The target is a cysteine hydrolase, or possibly one domain of it, from an unclassified Candidatus Margulisiibacteriota bacterium: MDLKKKNTALLIIDVQIGLFRKKTPIYSELELLKNITTLITRSRTANIPIIFVQHSNKSRLIEDSDDWQIHPQLACQSSDVFIRKQHGSAFEETSLQNELDQKQISTLVITGIVTHGCVRATCYDAIKLGYEVVLAQDAHSGFNQDDGVYIEEWNAKFAAENIVLMPTESIYNLL

The starting binder is a nanobody: QVQLQESGGGLVQAGGSLRLSCAASGNINLDDESGWYRQAPGKEREFVAAIDDEGITTYADSVKGRFTISRDNAKNTVYLQMNSLKPEDTAVYYCASEFSFYWGQGTQVTVSS

The site is mostly loops. It includes the target's basic Lys22, Lys23 and Arg60, hydrophobic Leu19, Leu61, Val114 and Phe143, and polar His55, Asn57 and His116. The nanobody meets it chiefly through its three binding loops, CDR1, CDR2 and CDR3. Numbering runs sequentially along each chain, without an antibody scheme, and all mutations are in the binder. Every structure and outcome here is a computational prediction, and none has been confirmed by experiment.

Problem: In CDR3, Phe101 rests against target His55, His87, Gly88 and Cys118. What does Phe101Ile do?

Solution: It is predicted to be tolerated, and the starting design stays. Isoleucine lies against target Gly88 and Gly117, suggesting that an aromatic ring is optional here.

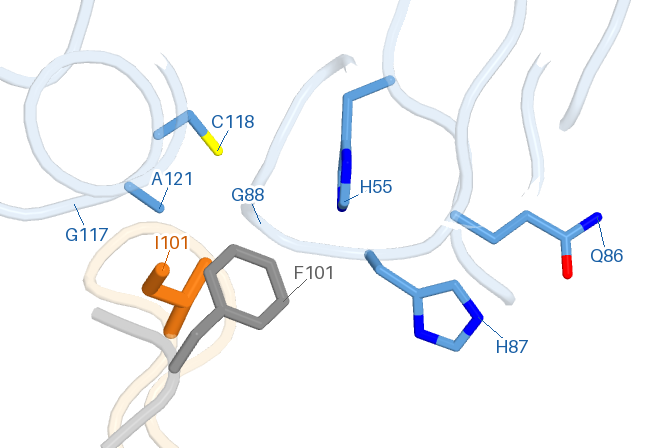
Phe101Ile near target His55, His87, Gly88 and Gly117, with the old side chain gray, the new one orange and target residues blue. In every panel, a dashed line is a polar contact in that particular model; the text follows the consensus of the predictions, so the two can differ.

Problem: Asn27 in CDR1 grazes target Asn144 and Tyr150. How does Asn27Ser fare?

Solution: It comes out level in the prediction and is not kept. Serine still brushes target Asn144, and this peripheral position probably contributes little.

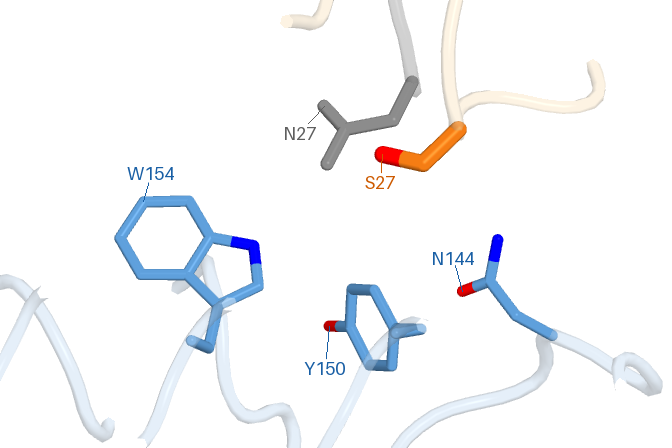
Asn27Ser with target Asn144, Tyr150 and Trp154.

Problem: Ile28 in CDR1 just reaches target His116, and the backbone of Ser100 in CDR3 hydrogen-bonds to target Arg120. What follows from Ile28Gly + Ser100Phe?

Solution: The mutant underperforms in silico and is dropped. It has no reliable modelled pose. Glycine might loosen CDR1, or the ring might fit poorly, but the effects cannot be separated.

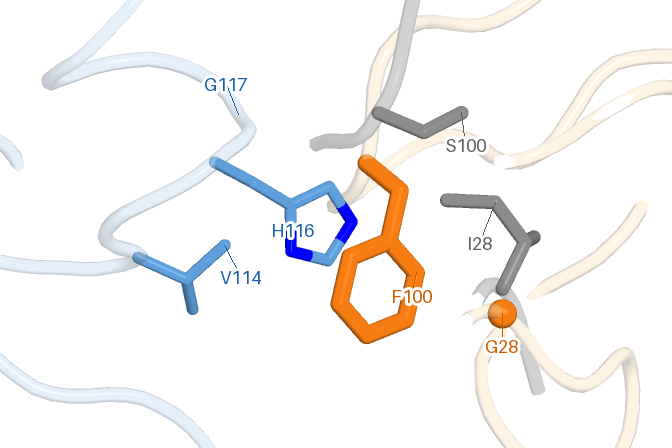
Ile28Gly + Ser100Phe with target Val114, His116 and Gly117.

Problem: Asn27 skims target Asn144 and Tyr150, while Phe101 lies by target His55, His87, Gly88 and Cys118. What about Asn27Leu + Phe101Tyr?

Solution: The calculation finds little difference, so the starting design remains. Leucine meets target Tyr150 and Trp154. Tyrosine keeps target His87 and Gly88 and takes over Ser100's backbone bond to target Arg120. The added hydrophobic contact brings no evident net gain.

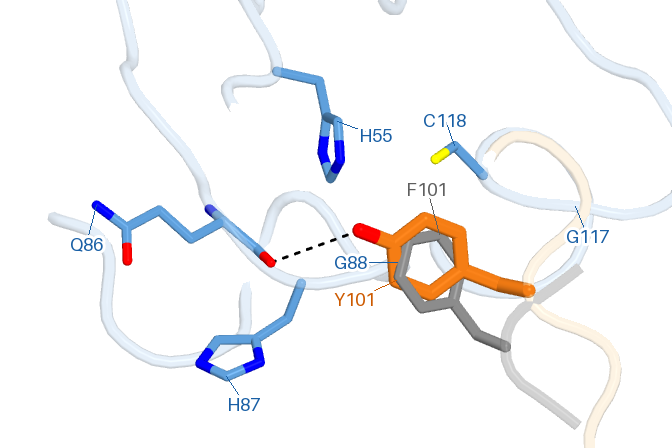
Phe101Tyr with target His55, His87, Gly88 and Cys118.

Problem: Glu54 in CDR2 lightly touches target Arg21, Lys23 and Arg60. Does Glu54Gln matter?

Solution: It is predicted to be neutral and is set aside. Glutamine still grazes both arginines, so the charge was probably too loosely engaged to count.

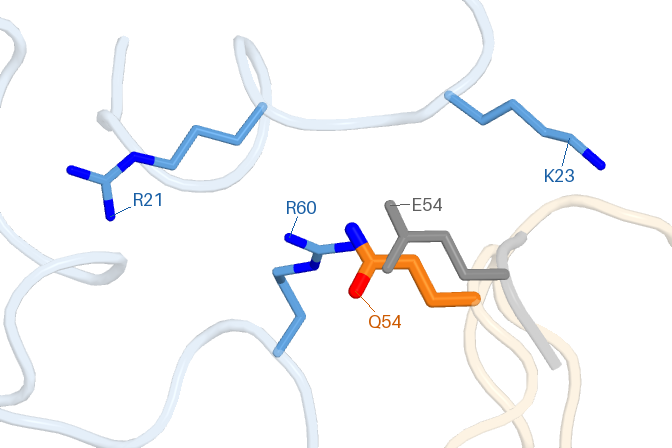
Glu54Gln with target Arg21, Lys23 and Arg60.

Problem: How does Phe101Gln, replacing the ring beside target His55, His87, Gly88 and Cys118, affect the design?

Solution: It is predicted to be advantageous and becomes the best design so far. Glutamine sits against target Gly88 and Gly117, and binder Ser100 gains a hydrogen bond to target His116. Isoleucine touched the same glycines without benefit, so a flexible, polar amide may better suit their exposed backbone.

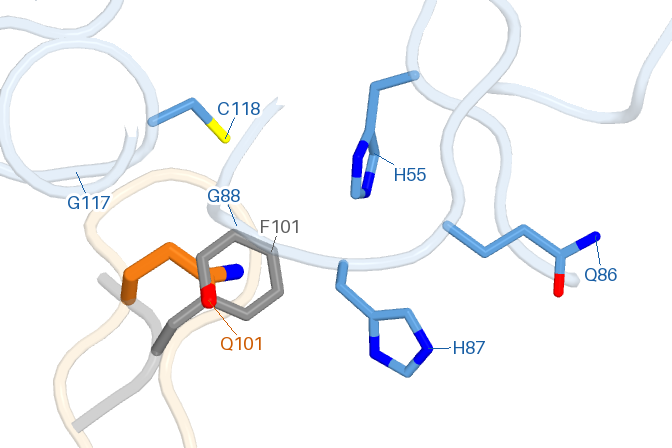
Phe101Gln with target His87, Gly88, Gly117 and Cys118.

Problem: Asp52 in CDR2 forms a salt bridge with target Arg60, and Glu98 in CDR3 hydrogen-bonds to target His55 and Asn57. What does Asp52Tyr + Glu98Thr do?

Solution: It comes out far behind the best design so far in the prediction and is discarded. No dependable pose emerges. Both carboxylates had polar partners, and either loss could be responsible.

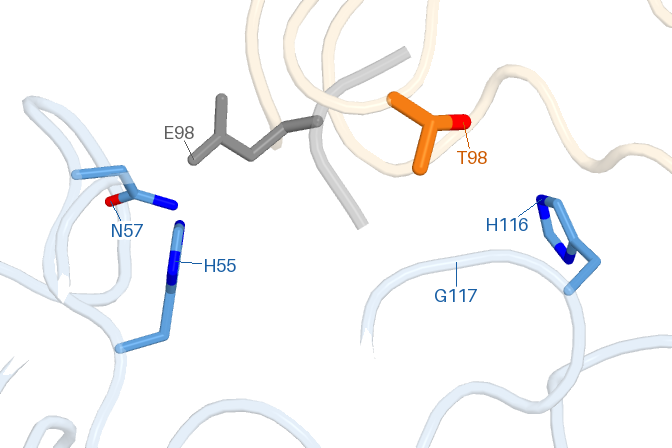
Glu98Thr with target His55, Asn57 and His116.

Problem: What happens with Glu98Leu alone, at the position bonded to target His55 and Asn57?

Solution: The mutant is expected to be a much weaker binder, so Glu98 stays. Its placement on the target is uncertain. Leucine's side chain cannot form hydrogen bonds, which suggests that this spot needs a polar group with glutamate's reach.

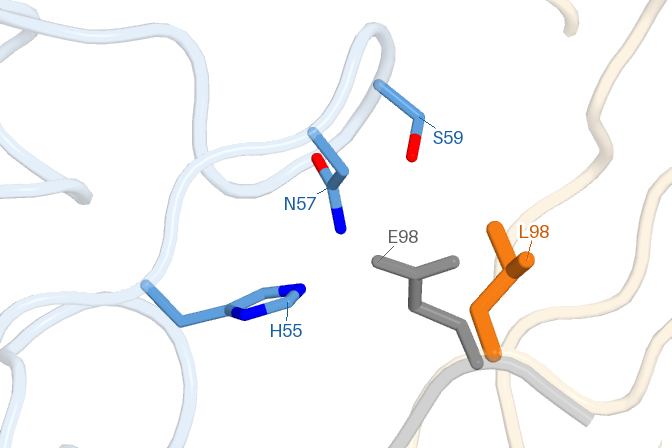
Glu98Leu with target His55, Asn57 and Ser59.

Problem: Gln101 lies against target Gly88 and Gly117. How does Gln101Tyr compare?

Solution: It is disfavored by the calculation, and glutamine is retained. Tyrosine contacts target His87 and Gly88 but leaves Gly117. It resembles the original phenylalanine and may give up the amide's advantage in this setting.

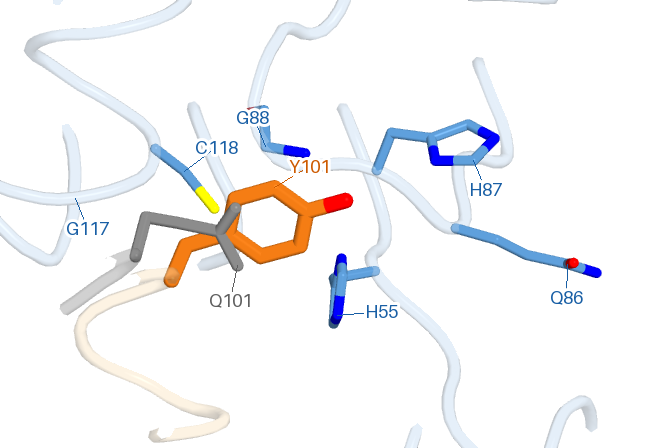
Gln101Tyr with target His87, Gly88 and Gly117.

Problem: Phe99 in CDR3 nestles against target Leu19 and Leu61. What is the effect of Phe99Gly?

Solution: It is predicted to be severely damaging and is rejected. The model finds no convincing pose. Removing the ring probably uncovers a hydrophobic patch, and glycine may also make the loop floppier.

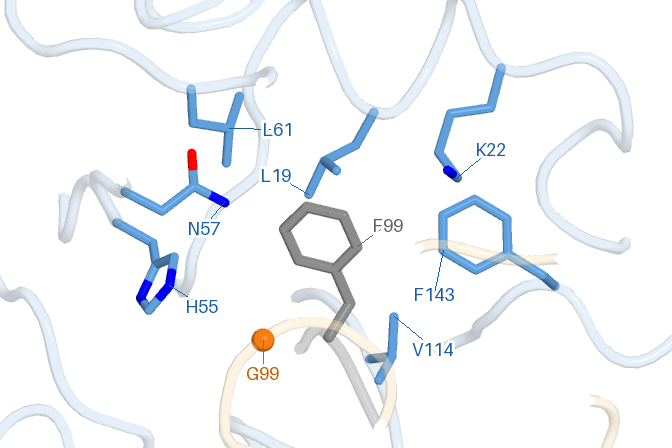
Phe99Gly, laid onto the earlier design's pose, with target Leu19, Leu61, Val114 and Phe143.

Problem: Asp52 pairs with target Arg60, and Glu98 with target His55 and Asn57. How does Asp52Tyr + Glu98Tyr fare?

Solution: It underperforms badly in silico and is not kept. Again the pose is unreliable. Changing Glu98 alone already had a large effect, so the cost of replacing Asp52 remains unknown.

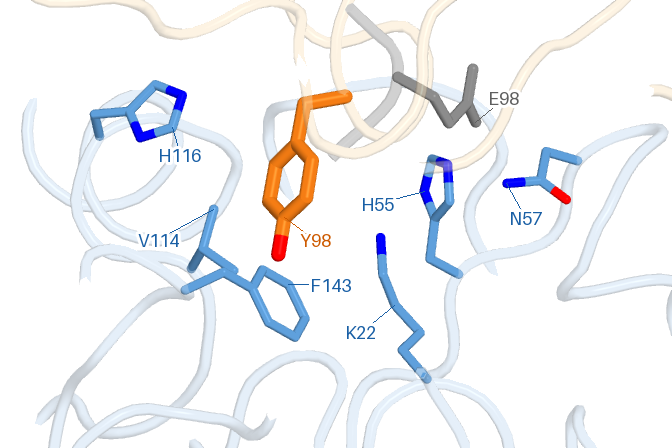
Glu98Tyr with target His55, Asn57 and His116.

Problem: Asp31 in CDR1 brushes target Thr24, while Ser100 touches and hydrogen-bonds to target His116. What follows from Asp31Tyr + Ser100Tyr?

Solution: The pair comes out ahead in the prediction and is carried forward. Tyr31 has no consistent partner. Tyr100 covers target Val114 and His116, bonds through its backbone to target Arg120, and hydrogen-bonds to the backbone of target Phe143. A ring with a polar tip plausibly suits this mixed surface, although neither mutation is tested alone.

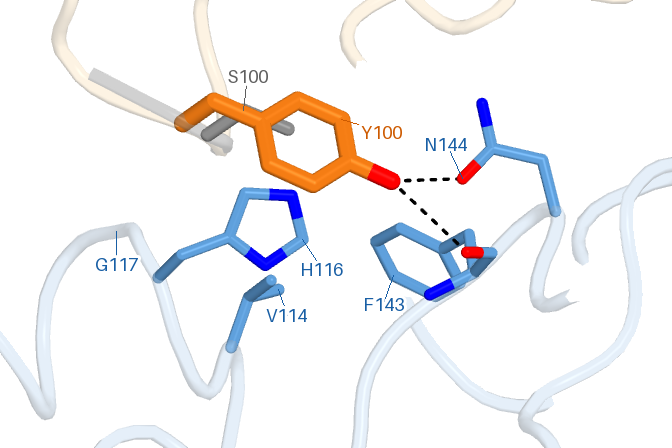
Ser100Tyr with target Val114, His116 and Phe143.

Problem: Asp53 in CDR2 forms salt bridges with target Lys22 and Arg60 and bonds to the backbone of target Lys23 and Thr24. Phe99 contacts target Leu19, Lys22 and Phe143. What does Asp53Ser + Phe99Leu do?

Solution: It is strongly disfavored by the calculation and is dropped. Serine manages only a hydrogen bond to target Lys22, and leucine holds only target Phe143. Lost charge pairing and reduced hydrophobic cover could both contribute.

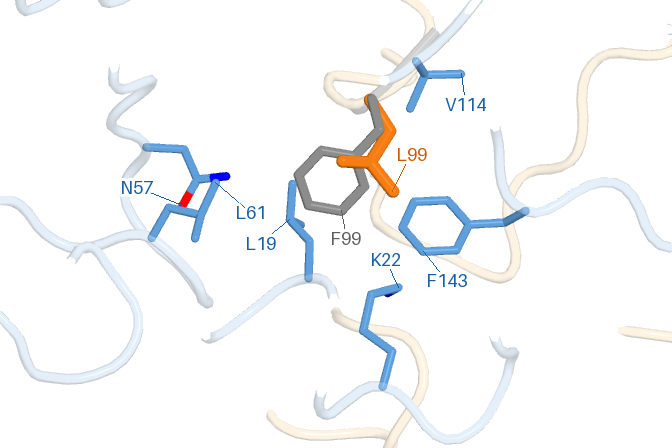
Phe99Leu with target Leu19, Lys22, Leu61 and Phe143.

Problem: Tyr102 in CDR3 leans on target Arg120 and hydrogen-bonds to it. Does Tyr102Thr change things?

Solution: It is predicted to be tolerated, and the best design so far stands. Threonine hardly reaches the arginine, so that interaction appears dispensable.

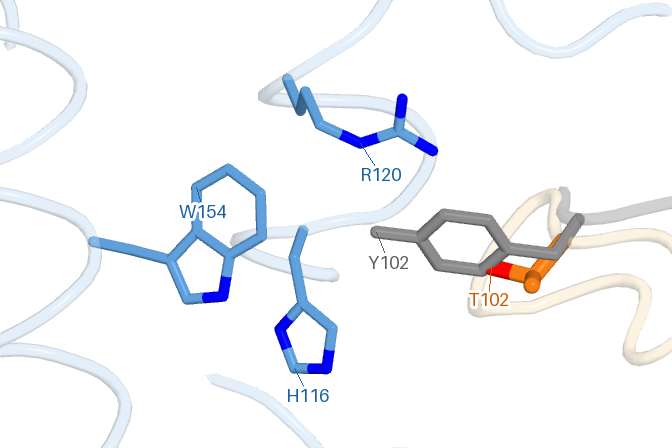
Tyr102Thr with target His116, Arg120 and Trp154.

Problem: Glu33 in CDR1 hydrogen-bonds to target Ser59. What is the effect of Glu33Asp?

Solution: The mutant is expected to be a much stronger binder and becomes the best design so far. Aspartate forms salt bridges with target Lys22 and Arg60. The charge is unchanged, so the shorter side chain probably positions it better between these basic residues. Binder Glu98 loses its bond to target His55, apparently an affordable trade.

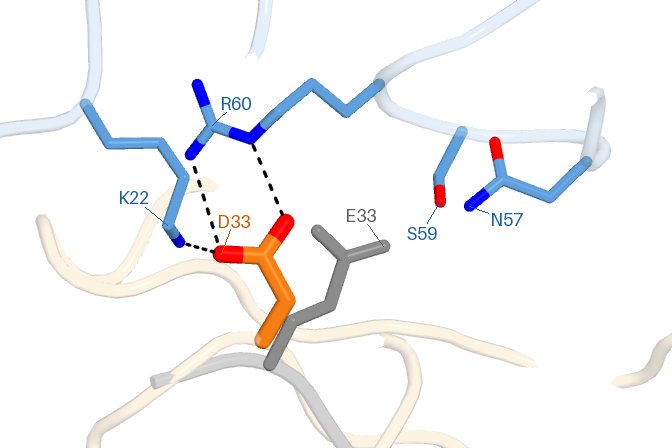
Glu33Asp with target Lys22, Ser59 and Arg60.

Problem: Neither Asn29 in CDR1 nor Ile56 in CDR2 touches the target consistently. How does Asn29Ile + Ile56Lys fare?

Solution: It outperforms the best design so far in silico, and both mutations are kept. Neither new residue makes a lasting contact, so direct interactions do not explain the gain. Binder Tyr31 now meets target Lys22 and Thr24, perhaps reflecting a shift in CDR1.

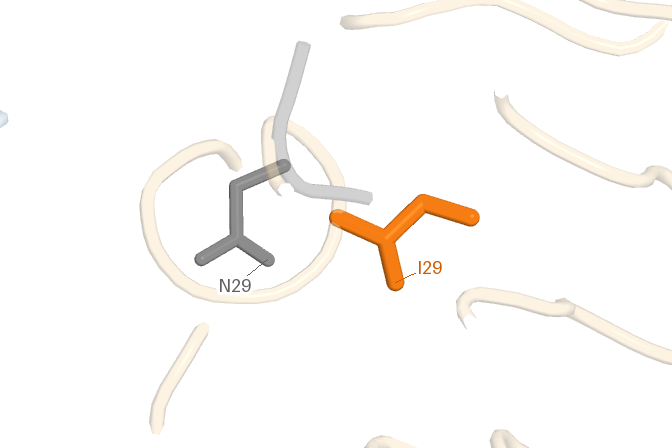
Asn29Ile, with no target residue close enough to be drawn.

Problem: Asp52 bridges to target Arg60, and Tyr102 now touches and hydrogen-bonds to target His116. What about Asp52Glu + Tyr102Ser?

Solution: The pair comes out even in the prediction and is not adopted. Glutamate preserves the salt bridge, while serine has no regular partner. Either acid seems to serve at 52, and Tyr102 again looks optional.

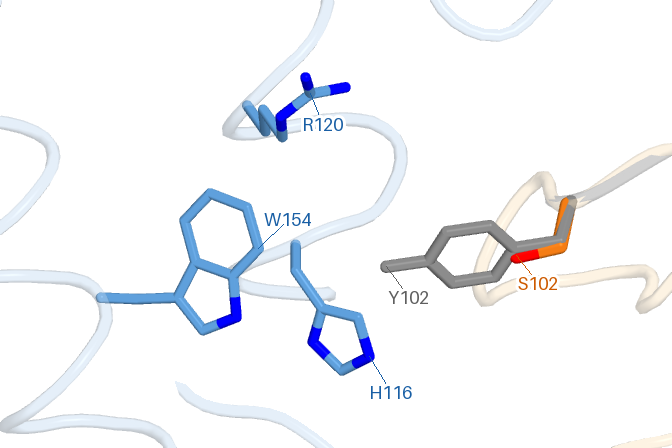
Tyr102Ser with target His116, Arg120 and Trp154.

Problem: Gln101 touches target Gly88 and hydrogen-bonds to its backbone, while Tyr102 engages target His116. What follows from Gln101Tyr + Tyr102Leu?

Solution: The calculation shows no clear preference, and the mutant is not kept. Tyr101 maintains the backbone bond and contacts target His87, Gly88 and Gly117, while Leu102 has no stable contact. Tyrosine fell behind at 101 earlier, so its effect seems to depend on the surrounding residues.

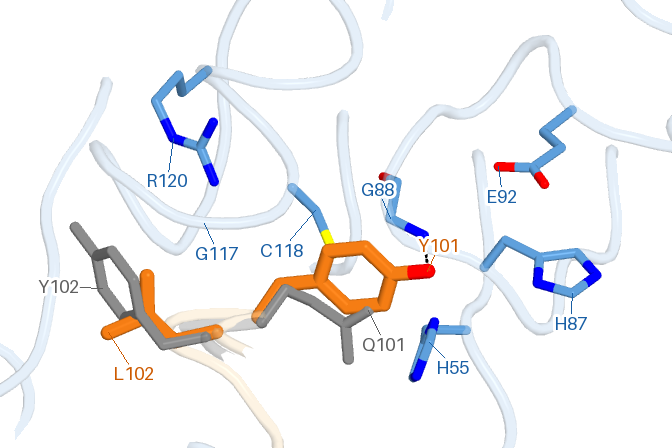
Gln101Tyr + Tyr102Leu with target His87, Gly88, Gly117 and Arg120.

The best design overall carries Asn29Ile + Asp31Tyr + Glu33Asp + Ile56Lys + Ser100Tyr + Phe101Gln. It has a confidently modelled interface and comes out far ahead of the start in the prediction: QVQLQESGGGLVQAGGSLRLSCAASGNIILYDDSGWYRQAPGKEREFVAAIDDEGKTTYADSVKGRFTISRDNAKNTVYLQMNSLKPEDTAVYYCASEFYQYWGQGTQVTVSS

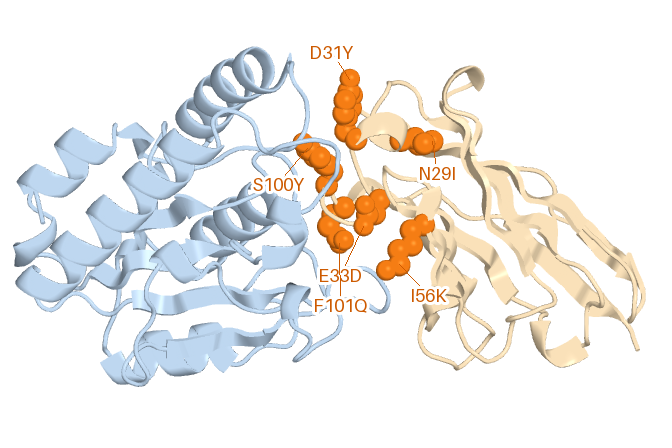
The final complex, with the target pale blue, the binder pale orange and side chains that differ from the start as orange spheres.

The predictions favor acidic binder residues facing target Lys22 and Arg60. Aspartate at 33 has the clearest support, joined by Asp53 and either acid at 52. In CDR3, they favor Glu98 bonded to target Asn57, and the large hydrophobic Phe99 against target Leu19, Leu61 and Phe143. Tyr100, introduced together with Tyr31, covers target Val114 and His116 and in the final model hydrogen-bonds to target Asp147. Glutamine at 101 suits the backbone of target Gly88, though tyrosine can match it in some settings.

Binder positions 27, 54 and 102 look permissive, and the benefit of Ile29 with Lys56 remains unexplained. The calculations argue against replacing Glu98, removing the Phe99 ring, or shrinking Asp53 and Phe99 together, and less strongly against pairing Gly28 with Phe100.